Designing a nanobody against a frog regenerating islet-derived protein 4-like

A helical tyrosine, lying near a phenylalanine on a neighbouring strand, is the landmark of this site on regenerating islet-derived protein 4-like from Neobatrachia. The structures and binding outcomes described here all come from computation, with nothing measured.

Target: MSPAEEFDCQSYGHGAHLASILDSAEANIIASHISAYQKNQPVWSGLHDPDQIRRWKWTDGSMYNYRSWLPNQPDNNKGQEYCGELSCVENFLKWNDASCTLVHPYVCKFKP

Starting nanobody: QVQLVESGGGLVQAGGSLRLSCAASGRTLSIALMGWFRQAQGKEREFVATILWVTGRTYYTNSVKGRFTISRDDATNTVYLQMNSLKPEDTAIYYCAASQFIRPGYLDTPNAYNYWGQGTQVTVSS

Numbering runs sequentially along each chain, without an antibody scheme. The landmark is target Tyr12, contacted by binder Leu52 in CDR2 and by Ile102, Pro104 and Leu107 in CDR3. Nearby, a target helix presents Ile29, Ile30, His33 and Tyr37 to CDR3. Each round modifies the incumbent, the best design so far.

We begin with Ala32 to Ser in CDR1, Val54 to Ser in CDR2, and Phe101 to Ser with Ile102 to Tyr in CDR3. Predicted affinity falls sharply, and no reliable binding pose emerges. Ala32, Val54 and Ile102 all lay against target Phe110, while Phe101 covered target Ala19, Ile29, Ile30, His33 and Lys109. Serines probably serve these greasy surfaces poorly, though no single replacement can be blamed.

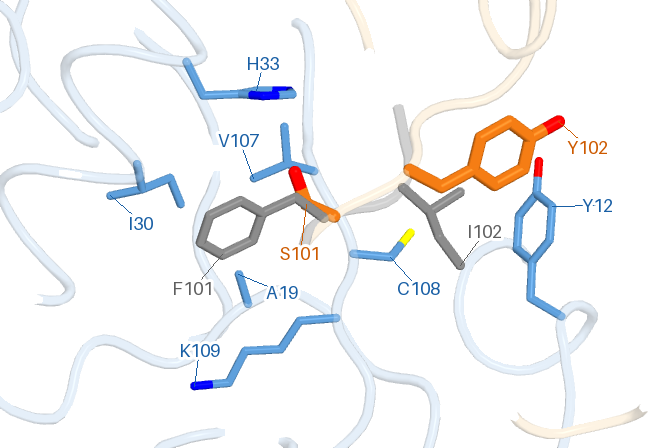
Ile102 to Tyr and Phe101 to Ser, overlaid on the earlier pose near target Tyr12, Ile30 and Cys108, with old side chains gray, new ones orange and target residues blue. Here and below, any dashes link polar atoms that lie close in one sampled model; some don't hold up in repeat predictions, and the text doesn't count them.

Next comes Arg103 to Phe in CDR3. This variant is predicted to bind about as tightly as the incumbent, which stays. The ring keeps the arginine's contact with target Tyr37 and adds His33 and Val107. However, binder Gln100 leaves target Ile29 and Phe101 shifts its contacts, so gains and losses may cancel.

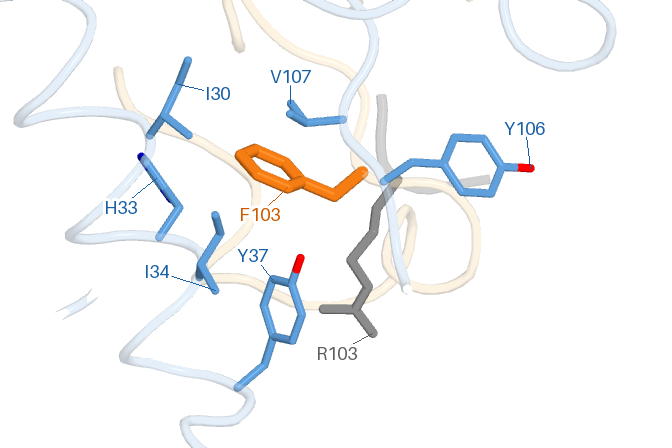
Arg103 to Phe, with target His33, Tyr37 and Val107.

The Leu52 to Ile mutant, in CDR2, is expected to bind more avidly and becomes the incumbent. Leucine reached only target Tyr12, whereas isoleucine also meets Phe110, suggesting that its branching better suits this aromatic pair. Binder Ile102 gives up Phe110, and Pro104 picks up target Asp8.

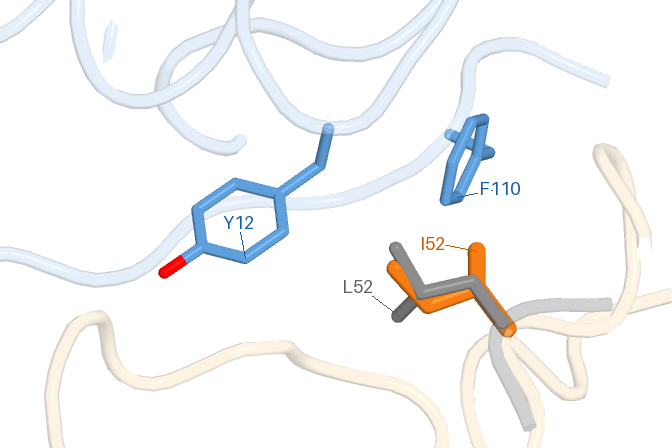
Leu52 to Ile, with target Tyr12 and Phe110.

The following round combines Phe101 to Glu, Ile102 to Met, Arg103 to Lys and Leu107 to Met, all in CDR3. Modelled affinity drops steeply, and the binder cannot be placed with confidence. A carboxylate where Phe101 covered target Ile29 and Ile30 is a plausible culprit, but the side chains facing target Tyr12 and Tyr37 change too.

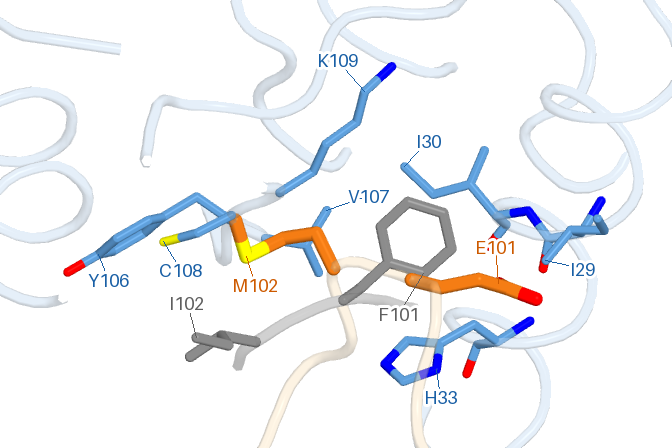
Ile102 to Met and Phe101 to Glu, overlaid on the earlier pose beside target Ile29, Ile30 and Cys108.

With Ala112 to Pro and Tyr115 to Arg, farther along CDR3, the binder is predicted to hold less tightly. Position 112 gains a backbone hydrogen bond to target His33, but the arginine loses the tyrosine's light touch on target Ile29, and binder Pro104 leaves target Asp8. These modest shifts do not reveal which replacement hurts.

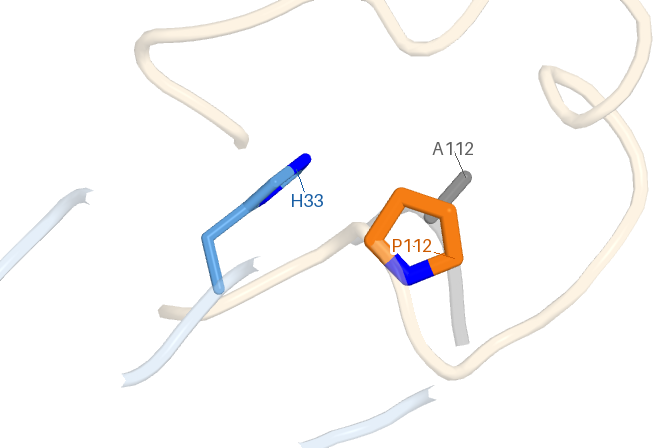
Ala112 to Pro, with target His33.

A mutant carrying Thr55 to Val in CDR2, plus Phe101 to Tyr, Asn111 to Ala and Ala112 to Val in CDR3, is expected to bind far less avidly. Yet Val55 rests on target Tyr12, Tyr101 hydrogen bonds to target Glu26, and the Ala111 backbone bonds to target His33. Position 101 loses target Ala19 and His33, Gln100 loses Ile29, and Pro104 loses Asp8, though these hardly explain so large a drop.

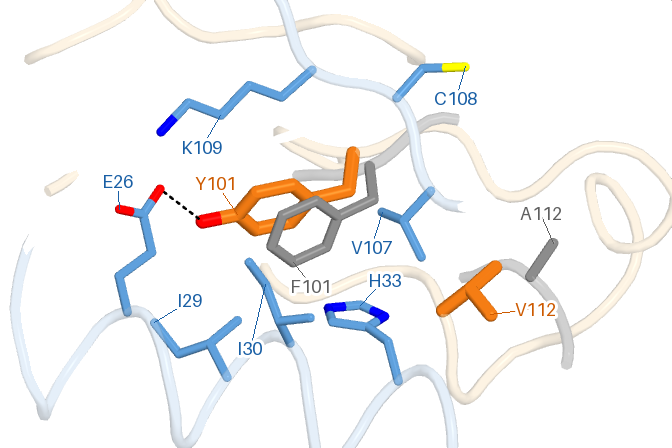
Phe101 to Tyr and Ala112 to Val, with target Glu26, Ile29, Ile30 and His33.

For Pro104 to Val in CDR3, predicted affinity falls a long way. Valine keeps target Asp8, Tyr12 and Tyr106 but loses Cys108, whose backbone hydrogen bonds to that of binder Ile102. Proline's ring probably both fills this corner and holds the loop in shape.

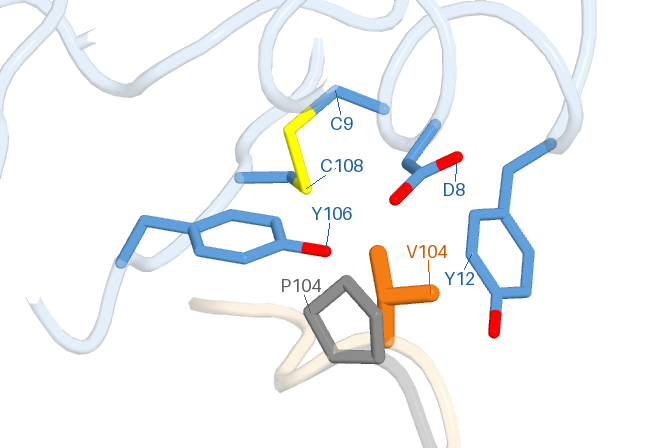
Pro104 to Val, with target Asp8, Tyr12, Tyr106 and Cys108.

Pairing Ala112 to Val with Asn114 to Ser in CDR3 gives a variant predicted to bind more tightly, and both are carried forward. Where alanine only grazed target His33, Val112 makes a backbone hydrogen bond to it. Ser114 still brushes His33 but leaves Ile29, and binder Phe101 gains target Val107. The loop may sit better against the helix, though the credit cannot be divided.

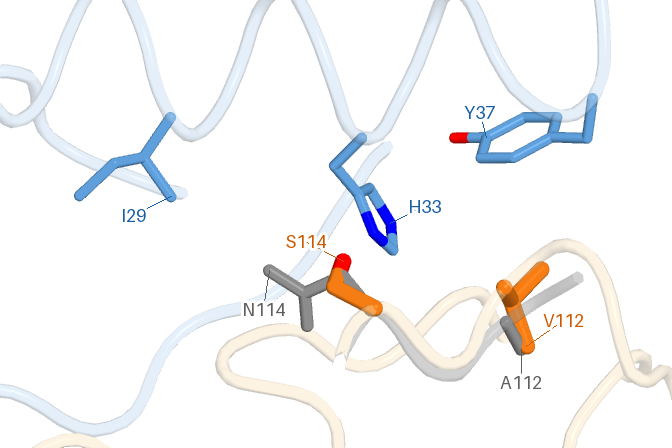
Ala112 to Val and Asn114 to Ser, with target Ile29, His33 and Tyr37.

The mutant with Thr55 to Tyr, Ile102 to Arg, Arg103 to Phe and Val112 to Asn is expected to bind much less avidly, and it has no dependable pose. Phe103 was tolerated earlier, so suspicion falls on the others. Arginine at 102, in particular, puts a long, charged side chain where isoleucine lay against target Tyr12.

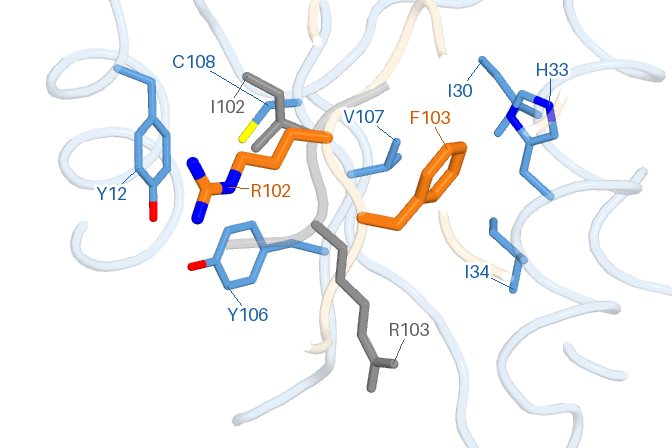
Ile102 to Arg and Arg103 to Phe, with target Tyr12, His33 and Cys108.

For Leu33 to Thr in CDR1, computed affinity drops sharply. Neither residue makes lasting contact with the target, and the only addition, binder Arg103 against target Pro105, does not explain the loss. The leucine may support the binding loops from within.

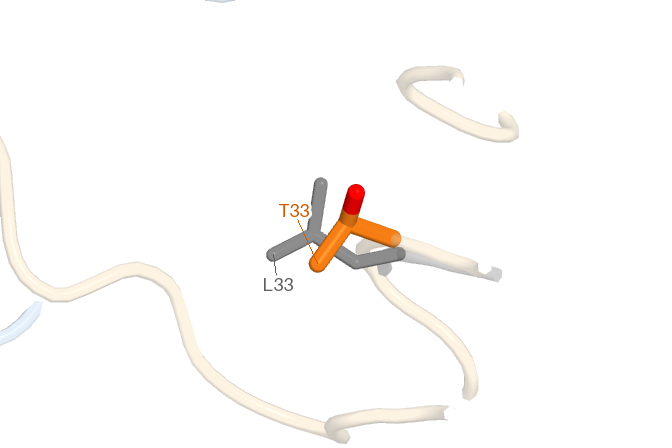
Leu33 to Thr, with no target residue near enough to draw.

Thr55 to Val alone is predicted to bind less tightly than the incumbent. Threonine skimmed target Tyr12 and Gly13, and valine, with a methyl in place of the hydroxyl, settles on Gly13. Meanwhile binder Pro104 loses target Asp8 and Asn111 loses target Tyr37, so the local gain may cost contact elsewhere.

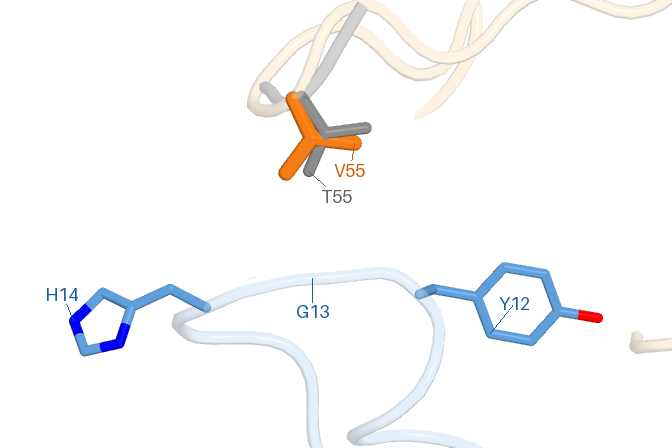
Thr55 to Val, with target Tyr12, Gly13 and His14.

The Val54 to Gly, Asn111 to Ala mutant is expected to bind far less avidly. Glycine cannot cover target Phe110 as valine did, and binder Ile52 loses that ring too. Position 111 trades target Tyr37 for Ala36. Both aromatics thus lose packing, which plausibly accounts for the result.

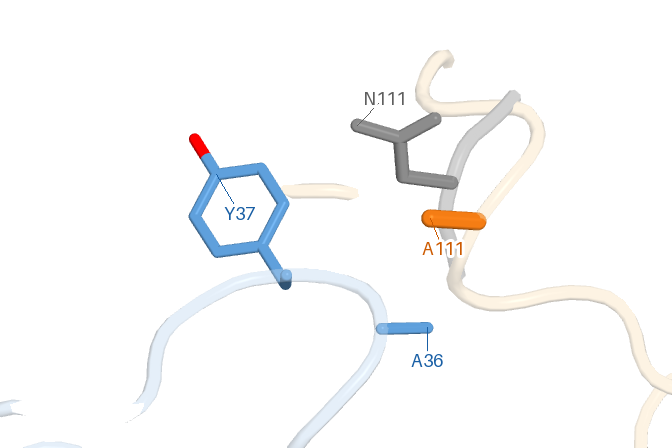
Asn111 to Ala, with target Ala36 and Tyr37.

When Val54 to Gly comes with Thr55 to Val, predicted affinity falls. Val55 lies on target Tyr12 and forms a backbone hydrogen bond with it, while binder Asn111 exchanges target Tyr37 for a bond to the Ala36 backbone. These bonds apparently do not repay the lost packing, including that of position 54 on target Phe110.

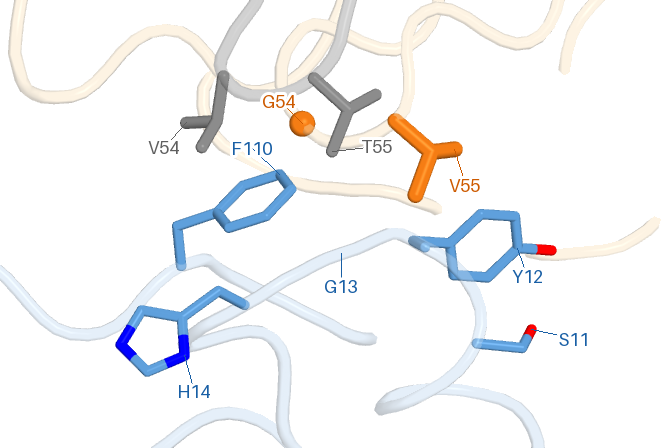
Thr55 to Val and Val54 to Gly, with target Tyr12, Gly13 and Phe110.

The Val112 to Leu variant is modelled as binding much less tightly. Leucine keeps the backbone bond to target His33 and adds packing on His33 and Tyr37, but binder Asn111 loses Tyr37. The longer side chain may crowd its neighbour, although the contacts alone would not suggest so heavy a penalty.

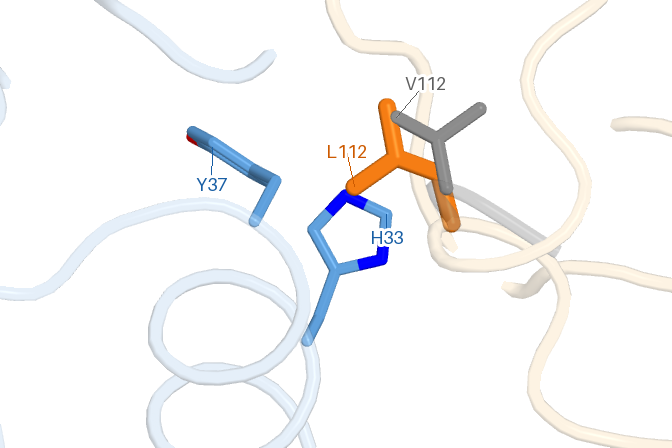
Val112 to Leu, with target His33 and Tyr37.

The Ser99 to Leu mutant, in CDR3, is expected to bind far less avidly. Serine grazed target His33, whereas leucine finds no stable partner. Binder Phe101, Pro104 and Asn111 lose target Val107, Asp8 and Tyr37 respectively, which suggests that bulk here disturbs the whole loop.

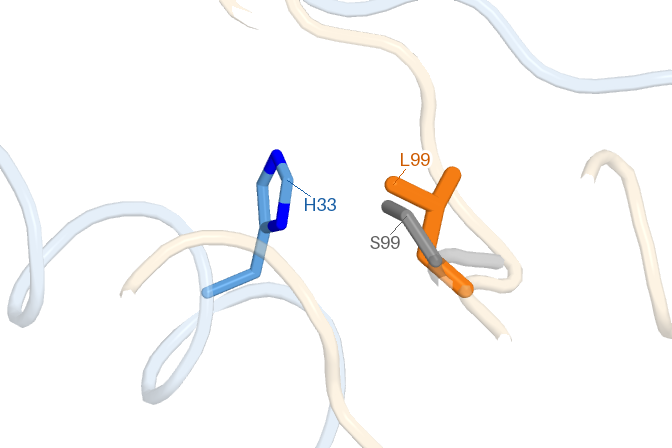
Ser99 to Leu, with target His33.

For Thr55 to Val, Phe101 to Tyr, Arg103 to Phe and Asn111 to Ala together, predicted affinity rises, and this becomes the incumbent. Val55 rests on target Tyr12. Tyr101 keeps target Ile29 and Ile30 while bonding to Glu26, and Phe103 spreads over target His33, Ile34, Tyr37 and Val107. The Ala111 backbone and Ser114 now bond to His33 as Val112 lets go, and binder Tyr106 reaches target Tyr37. Only Phe103 and Ser114 distinguish this design from the much poorer variant that also carried Tyr101. Perhaps Phe103 supplies the His33 packing that Tyr101 gives up.

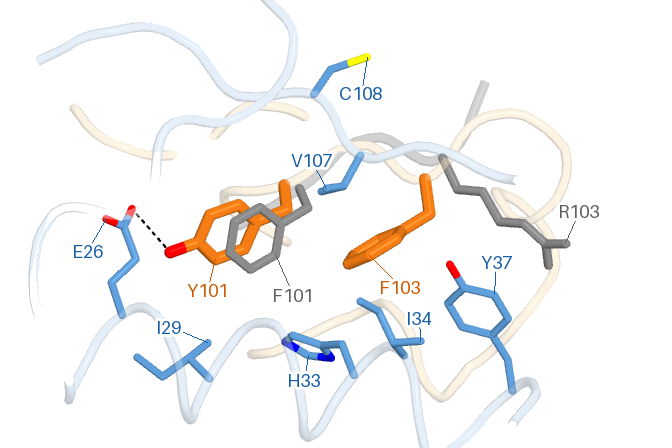
Phe101 to Tyr and Arg103 to Phe, with target Glu26, His33, Ile34 and Tyr37.

That design is the best of the run, with a confidently modelled interface and predicted binding far stronger than at the start.

Final nanobody: QVQLVESGGGLVQAGGSLRLSCAASGRTLSIALMGWFRQAQGKEREFVATIIWVVGRTYYTNSVKGRFTISRDDATNTVYLQMNSLKPEDTAIYYCAASQYIFPGYLDTPAVYSYWGQGTQVTVSS

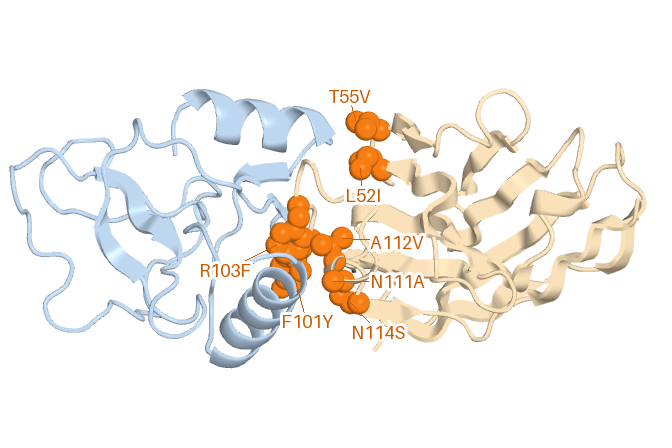
The whole final complex, with the target pale blue, the binder pale orange and side chains that differ from the start as orange spheres.

The predictions favor compact hydrophobic side chains around target Tyr12 and Phe110: binder Ala32, Ile52, Val54, Ile102 and Pro104. These accompany hydrogen bonds from binder Ile102 and Arg57 to the target backbone at Cys108 and Ser11. Along the target helix from Glu26 to Tyr37, they favor aromatics at binder 101 and 103, with small residues at 111, 112 and 114 near target His33. Val55, Tyr101, Phe103 and Ala111 succeed as a set, and none is shown to help alone. The predictions discourage leucine at 99 or 112, loss of Pro104 or the non-contacting Leu33, and combinations that strip Val54 or put serine or a charge at 101 or 102.